# Fitting an antibody to a Burkholderia L,D-transpeptidase domain

How can an antibody cover methionine and aromatic side chains while accommodating the arginines and polar backbone beside them? This site on a Burkholderia L,D-TPase catalytic domain-containing protein poses that problem: nonpolar groups gain from burial, whereas polar groups need partners to replace water. Every structure and binding outcome described here is computed, not measured.

Target: MSSGARRNQQVGGKKSSAAKRIVVDLSNQRVEAFEGAARVFRFDCVTGDSEHPTDRGAFRIMQKYPTYRSRAYDVQMDYAMFFTGDGKALHQYHGPMPLSLVRMARNTVSDWFGSHGCVRLAEADAKRLYDWAPMGTVVQVS

Starting antibody Fv: VH: QVQLVQSGAEVKKPGASVKVSCKAFGYTFTDYWMHWVRQAPGQGLEWVGWIFPPDGTTRYAQKFQGRVTMTRDTSISTAYMELSRLRSDDTAVYYCARSPITNIEKTDSWGQGTMVTVSS VL: DIQMTQSPSSVSASVGDRVTIACQASQYVQDFLNWYQQRPGKAPQLLIYAASNLESGVPSRFSGSGSGTDFTLTINSLQPEDFATYYCQQQDFYSSTFGGGTKLEIK

This is the structural model for those sequences.
């Protein structure tokens, strides 16, 4: 599918495959990737908290960066896949605590690991999703 | 040949609105971001915002938030920028410019510009 | 907000000279930095993208370097058509900011 060229993208040919979509399940804190009806990935994630929620709805990946530094929070966002106009993305979690602990604490220790509405994934999962998802991939958040 | 053709010059009074159009030729309209950038006479360039043509998502520079609306009509490959509550310091040439959908930072083609003059 | 500080604001030079224009970002911008040429009465034209990549059709006498906050455009062996105004620009998903411009005039 896609490879890791900087600012790459592109699909090689670019079409004629089962439709790709990403489903973010806010209740279960999971990201699932589909090719048509087939689920090809299921990853644990941490989404926004009650103060900075991750928006529900249907979106598309609008921009991808293999590396990106958030200037507002001085936080590294690797394998970033932006899907909202106000800058929410799926990306690698870089915090000092294991993602599993952050998932347990997400609504009880809100701004401590504040994602500001982003969907955070473990490094290997973020890279797999990034390499798999071309620009324009549907992101359904429910 | 890639070409972005903008609507003609406008003269407006303070408090009015203006809507500038940008029609795309020679490429697939939904494969490129559309930016709007303005330049006051004798001044530098100032980014106004972008629109994502596949679904119409927008982002505006904070300075224009609440006064600018960007839209598009994919059936005629045309982007629009409307600026309301005009002031004399909105007098500028307004450009549309595109970036590949895969690389928003690479702005590779510009429209010819639309002069908007705001005077009493 | 990112500020882009461009220097000098103007340069007088002769055909054949080498000119260097600097651009400094107020915050880290990686390599998301473009350079443009603008002739009077015309739209800007892209010269360099991603700090150092030459746009197709741009002469090799133009080059860009830098990353992070400090960037340079170099024009080797100026030609008559190079007398114009030059802008740097940071641009990413969140925002876009231009430098104030450098007017390159014939001496």
């Amino acid at each position: 599918m896609s490879s890791g060229a900087r600012r790459n993208q592109q699909v090689g040919g670019k079409k004629s495959s089962a439709a790709k979509r990403i489903v973010v399940d806010l209740s279960n804190q999971r990201v699932e990737a589909f090719e048509g009806a087939a689920r090809v990935f299921r990853f644990d994630c941490v989404t926004g908290d009650s103060e900075h929620p991750t928006d529900r709805g249907a979106f598309r990946i609008m921009q991808k960066y293999p590396t990106y530094r958030s200037r507002a929070y001085d936080v590294q966002m690797d394998y970033a896949m932006f899907f909202t106009g106000d800058g929410k993305a799926l990306h690698q979690y870089h915090g000092p605590m294991p993602l599993s602990l952050v998932r347990m604490a997400r609504n009880t220790v809100s701004d401590w690991f504040g994602s500001h509405g982003c969907v955070r994934l473990a490094e290997a999962d973020a890279k797999r999703l990034y390499d798999w998802a071309p620009m324009g991939t549907v992101v359904q958040v429910s | 040949q890639v070409q972005l053709v903008q609507s003609g010059a406008e003269v407006k009074k303070p408090g009015a609105s203006v809507k500038v159009s940008c029609k795309a030729f020679g490429y697939t309209f939904t494969d490129y971001w559309m930016h709007w950038v303005r330049q006051a006479p004798g001044q530098g360039l100032e980014w106004v915002g972008w629109i994502f043509p596949p679904d119409g998502t927008t982002r505006y520079a904070q300075k224009f938030q609440g006064r600018v609306t960007m839209t598009r009509d994919t059936s005629i490959s045309t982007a629009y920028m409307e600026l309301s509550r005009l002031r004399s310091d909105d007098t500028a040439v307004y450009y549309c410019a595109r970036s590949p959908i895969t690389n928003i930072e690479k702005t590779d083609s510009w429209g010819q510009g639309t002069m908007v003059t705001v005077s009493s | 907000d990112i500020q882009m500080t461009q220097s000098p604001s103007s340069v007088s030079a002769s055909v054949g000279d080498r000119v260097t224009i600097a651009c400094q970002a107020s915050q880290y911008v990686q390599d998301f930095l473009n350079w443009y040429q603008q002739r009077p009465g015309k739209a800007p034209q892209l010269l360099i993208y991603a700090a150092s990549n030459l746009e197709s059709g741009v002469p090799s006498r133009f080059s860009g370097s830098g990353s992070g906050t400090d960037f340079t455009l170099t024009i080797n062996s100026l030609q008559p058509e190079d007398f114009a105004t030059y802008y740097c620009q940071q641009q990413d998903f969140y925002s876009s900011t231009f430098g104030g411009g450098t007017k390159l005039e014939i001496k």

Antibody residues are marked HC (heavy chain) or LC (light chain), and unmarked residues belong to the target. Numbering runs sequentially along each chain. Each candidate is built from and compared with the baseline, the best design so far.

## Around the target's tyrosines and methionines

I need a binder at least as good as the baseline. Does LC F32→V with LC D92→S clear that bar?

Prediction: No, it falls far short. In the baseline, LC F32 in CDR-L1 rests against Y65 and Y68, while LC D92 in CDR-L3 hydrogen-bonds to Y68 and forms a salt bridge with R71. The candidate cannot be placed reliably. Losing the ring, the charge or both may be responsible.

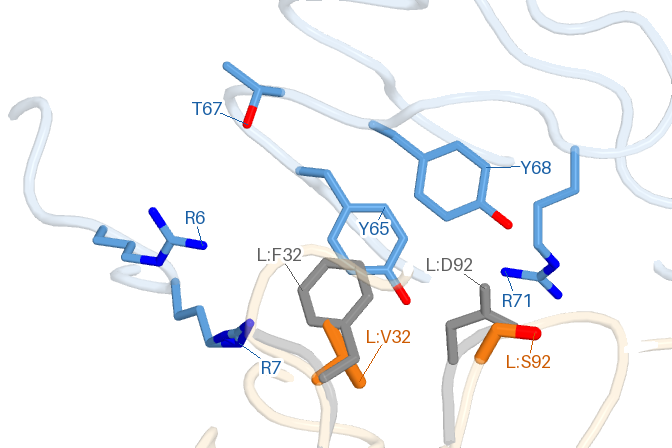
LC F32→V and LC D92→S near Y65, Y68 and R71, with old side chains gray, new ones orange and target residues blue. The close-ups each come from a single predicted structure, whose polar contacts are dashed; a bond that most other predictions lack is treated as absent in the text.

With HC F52→L and LC Q90→E, would the complex be more or less stable?

Prediction: Much less stable. HC F52 in CDR-H2 lies against M62, and LC Q90 in CDR-L3 only grazes R71. No dependable binding geometry emerges after the change. Leucine may cover M62 poorly, or the added charge may disturb CDR-L3.

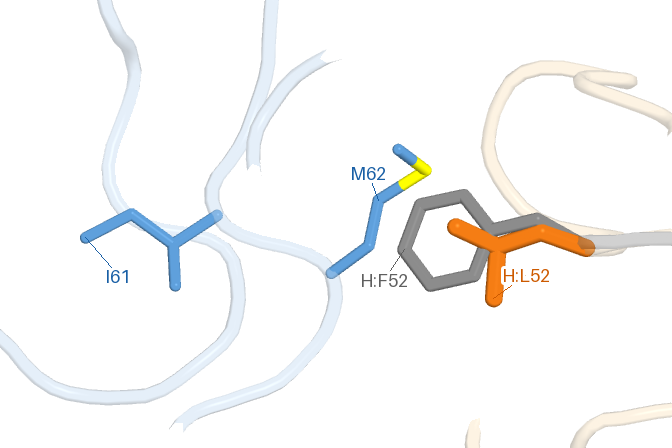
HC F52→L beside I61 and M62.

Would HC T102→A make the antibody worse or better at binding?

Prediction: Far worse. This CDR-H3 threonine merely brushes R7, Q63 and M135, yet with alanine the antibody's placement becomes uncertain. Such light contacts do not explain the loss.

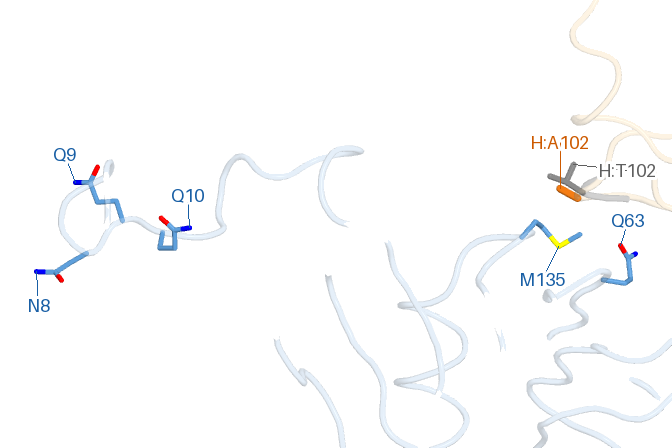
HC T102→A near N8, Q63 and M135.

Is LC F32→K likely to harm binding?

Prediction: Yes, severely. A flexible, charged chain replaces the ring lying against Y65 and Y68, and the model finds no convincing arrangement. Since this substitution comes alone, it suggests that the tyrosines prefer an aromatic or nonpolar neighbour.

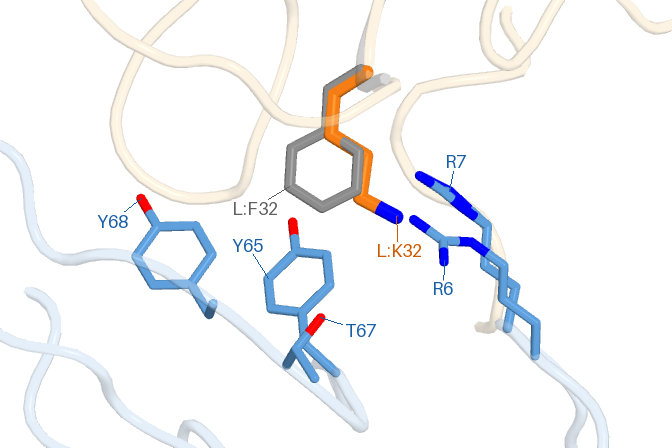
LC F32→K near R6, Y65 and Y68.

## The strand surface around F82 and M62

Does LC Y94→L at least match the baseline?

Prediction: Yes, and surpasses it. The CDR-L3 tyrosine touches Y68, F82 and G87 and hydrogen-bonds to the G87 backbone. Leucine keeps only the contacts with the aromatic rings, while neighbouring LC F93 trades G85 and G87 for packing against Y65. A smaller nonpolar side chain may let the loop settle better onto the strands, outweighing the lost hydrogen bond. This candidate becomes the baseline.

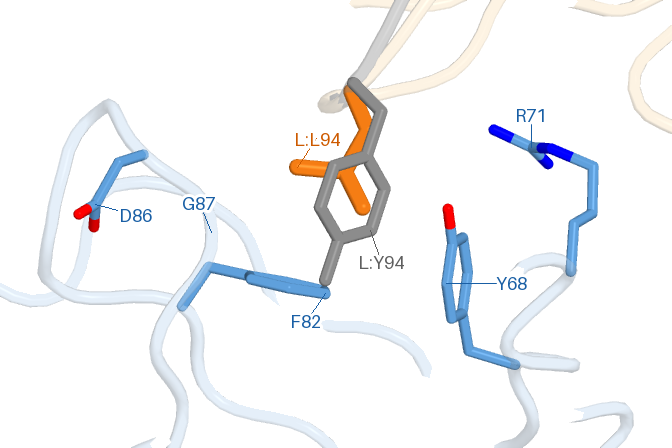
LC Y94→L among Y68, F82 and G87.

If HC F52→K and LC Q27→G went in, would the complex gain or lose stability?

Prediction: It would lose a great deal. The baseline sets HC F52 against M62 and LC Q27, in CDR-L1, against R71. The candidate has no trustworthy pose. Lysine may suit methionine poorly, and glycine removes a side chain while possibly loosening its loop.

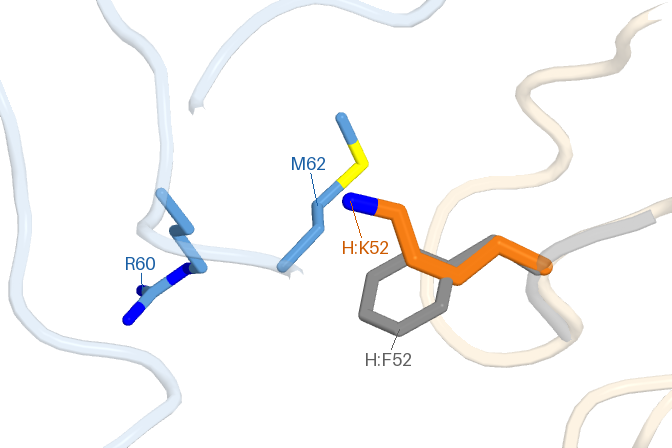
HC F52→K beside R60 and M62.

Hypothetically, would LC F93→I make binding worse or better?

Prediction: Worse. Like phenylalanine, isoleucine meets M62, Q63, Y65 and F82, and its backbone hydrogen-bonds to Y65. Elsewhere, HC W50 gains contact with M62 and HC I104 a backbone hydrogen bond to Q63, but LC S95 loses its bond to R71. A flat ring may fill this space better than a branched chain.

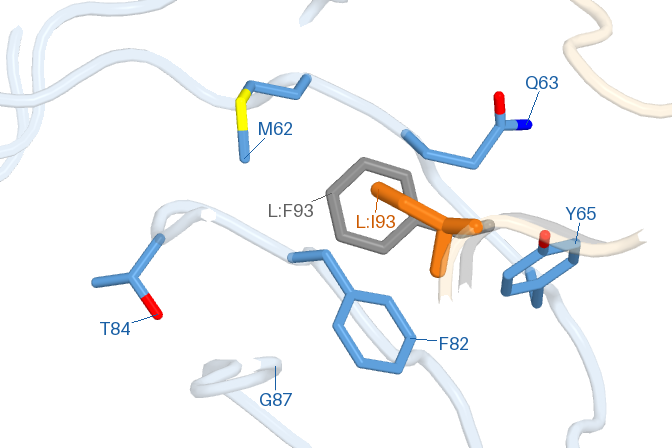
LC F93→I among M62, Q63, Y65 and F82.

Is pairing LC F93→V with LC L94→W likely to be harmful?

Prediction: Yes, very harmful. These neighbours together cover M62, Q63, Y65, Y68 and F82, and changing them leaves the binding mode unresolved. Valine may be too small, tryptophan too bulky, or both.

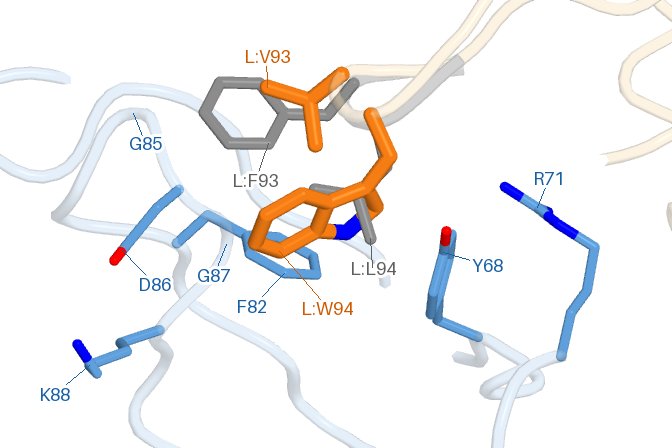
LC F93→V and LC L94→W near Y68, F82 and G87.

Can HC W33→S with LC S95→L hold the baseline's level?

Prediction: No, it falls short. HC W33 in CDR-H1 presses against M62, and LC S95 in CDR-L3 hydrogen-bonds to R71. Neither replacement keeps a consistent contact with the target, so either loss could matter.

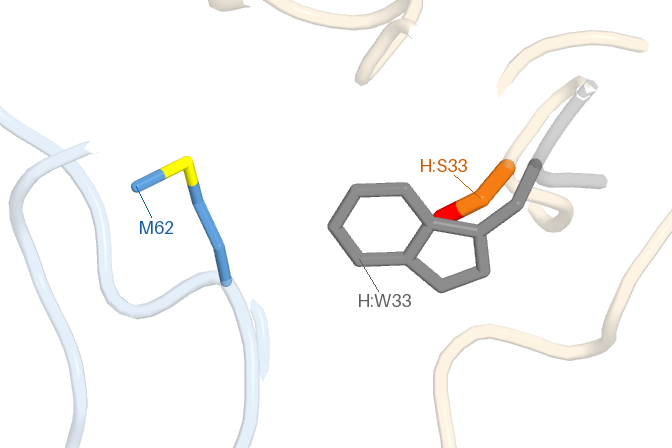
HC W33→S beside M62.

Would HC F52→Y with HC T102→D leave the complex more or less stable?

Prediction: More stable. Tyrosine preserves the ring against M62, and aspartate skims Q63 and M135 just as threonine does. The contacts reveal neither why the pair helps nor which substitution matters. Both enter the baseline, joining LC L94.

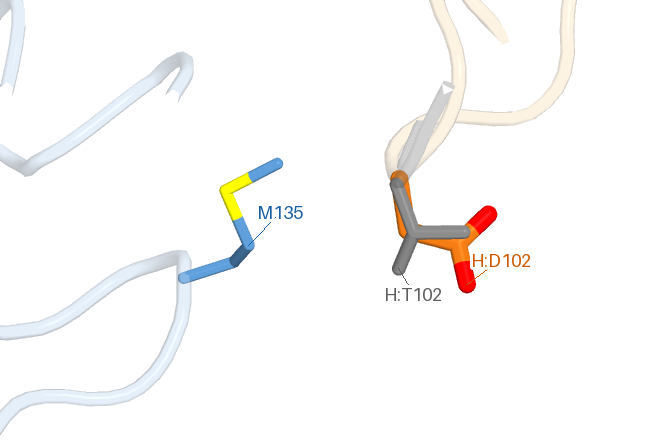
HC T102→D near M135.

Would the antibody bind worse or better with HC T57→S and LC F93→I?

Prediction: Much worse. Without its methyl group, HC position 57 in CDR-H2 goes from packing against M62 to scarcely reaching it. LC I93 keeps the backbone hydrogen bond to Y65 but no longer packs there. New contacts from HC W50 to G85, HC D102 to M135 and HC I104 to Q63 apparently fail to compensate.

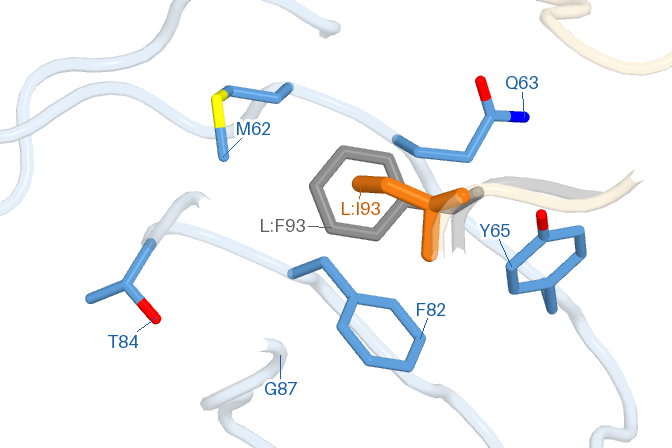
LC F93→I with M62, Q63, Y65 and F82.

## Y68 and its neighbours

Is binding likely to suffer from HC T57→N with LC F32→M?

Prediction: Yes, greatly. HC N57 still meets M62, and LC M32 still meets Y65 and Y68, while HC W50 adds packing against G85 and HC I104 against Q63. The contacts do not account for the drop, although methionine may be a poor stand-in for a rigid ring.

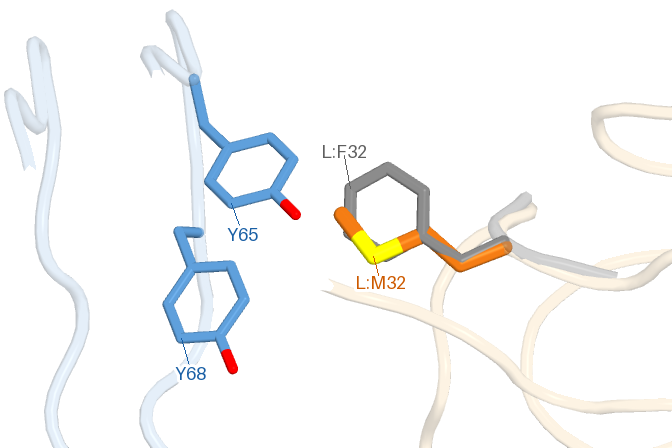
LC F32→M beside Y65 and Y68.

Is a candidate with LC Y28→F and LC D92→Y at least as good as the baseline?

Prediction: No, it is far behind. LC Y28 in CDR-L1 makes only glancing contact with R69 and R71, whereas LC D92 bonds to Y68 and pairs with R71. The new pose is uncertain, but exchanging that small acid for a large ring seems the likelier cause.

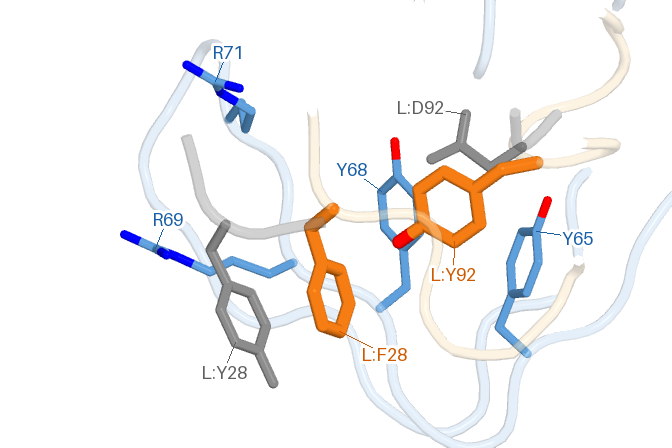
LC D92→Y and LC Y28→F near Y68, R69 and R71.

Would HC W50→M with LC D92→F stabilize or destabilize the complex?

Prediction: Destabilize it markedly. HC W50 in CDR-H2 lightly touches G85, and phenylalanine at LC position 92 can reproduce neither the hydrogen bond to Y68 nor the salt bridge with R71. No reliable complex results. Suspicion again falls on losing aspartate, though the tryptophan may also matter.

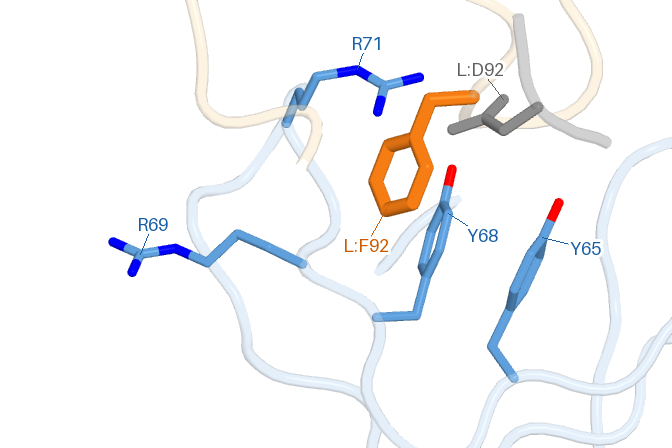
LC D92→F near Y65, Y68 and R71.

## The heavy-chain side of the site

Would HC W33→S with HC D102→E worsen or improve binding?

Prediction: Worsen it. HC E102 turns marginal contacts into packing against M135 and a backbone hydrogen bond to Q63, but HC S33 gives up M62. Losing the broad tryptophan ring plausibly outweighs any gain.

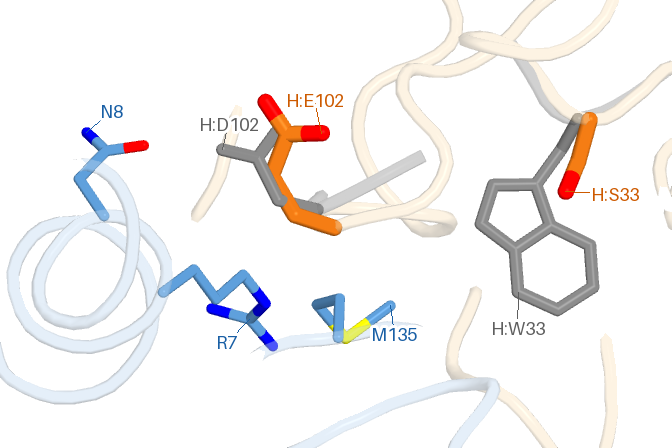
HC D102→E and HC W33→S, shown with R7, N8 and M135.

Are HC D55→T and HC K106→R together likely to be harmful?

Prediction: No, likely beneficial. HC D55 in CDR-H2 has no lasting target contact, whereas threonine rests against R60. HC position 106 in CDR-H3 has no steady partner before or after, though nearby HC I104 gains packing against Q63. The added packing may explain the benefit, but neither substitution is tested alone. Both are carried forward.

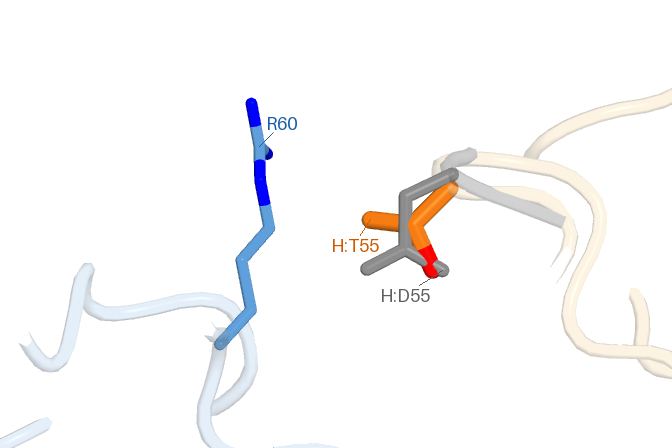
HC D55→T beside R60.

## The whole interface

The best design combines LC Y94→L with HC F52→Y, D55→T, T102→D and K106→R, the last four all in the heavy chain. It is predicted to bind far better than the starting antibody, with moderate confidence in the modelled interface.

Final design: VH: QVQLVQSGAEVKKPGASVKVSCKAFGYTFTDYWMHWVRQAPGQGLEWVGWIYPPTGTTRYAQKFQGRVTMTRDTSISTAYMELSRLRSDDTAVYYCARSPIDNIERTDSWGQGTMVTVSS VL: DIQMTQSPSSVSASVGDRVTIACQASQYVQDFLNWYQQRPGKAPQLLIYAASNLESGVPSRFSGSGSGTDFTLTINSLQPEDFATYYCQQQDFLSSTFGGGTKLEIK

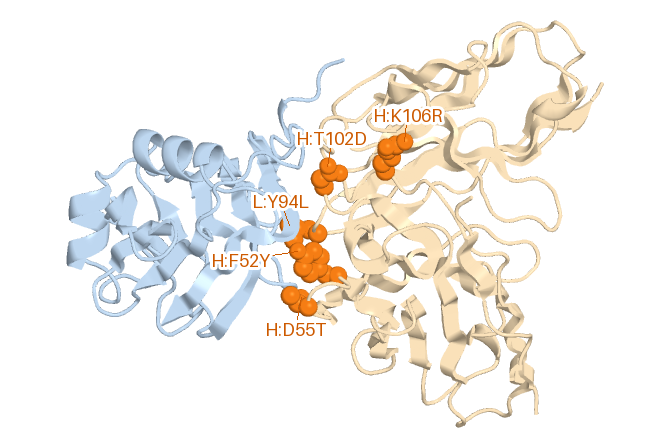
The final complex, with the target pale blue, the antibody pale orange and side chains that differ from the start as orange spheres.

What does this target want from a binder?

The predictions favor nonpolar coverage of its strands. In the light chain, that means rings at LC F32, against Y65 and Y68, and LC F93, across M62, Q63, Y65 and F82. Beside them, leucine is preferred to tyrosine at LC position 94. In the heavy chain, HC W33, HC W50, HC Y52 and HC T57 gather around M62.

Polar residues border this core. In the final model, LC D92 hydrogen-bonds to Y68, HC E105 to Y65 and HC R59 to the G85 backbone, while LC D31 forms a salt bridge with R6. HC T55 meets R60, and HC D102 meets M135.

Single substitutions argue against lysine at LC position 32, isoleucine at LC position 93 and alanine at HC position 102. Paired substitutions suggest, less directly, keeping LC D92, HC W33, HC T57 and a ring at HC position 52. Overall, the predictions favor preserving the fit of this core over trading it for extra contacts elsewhere.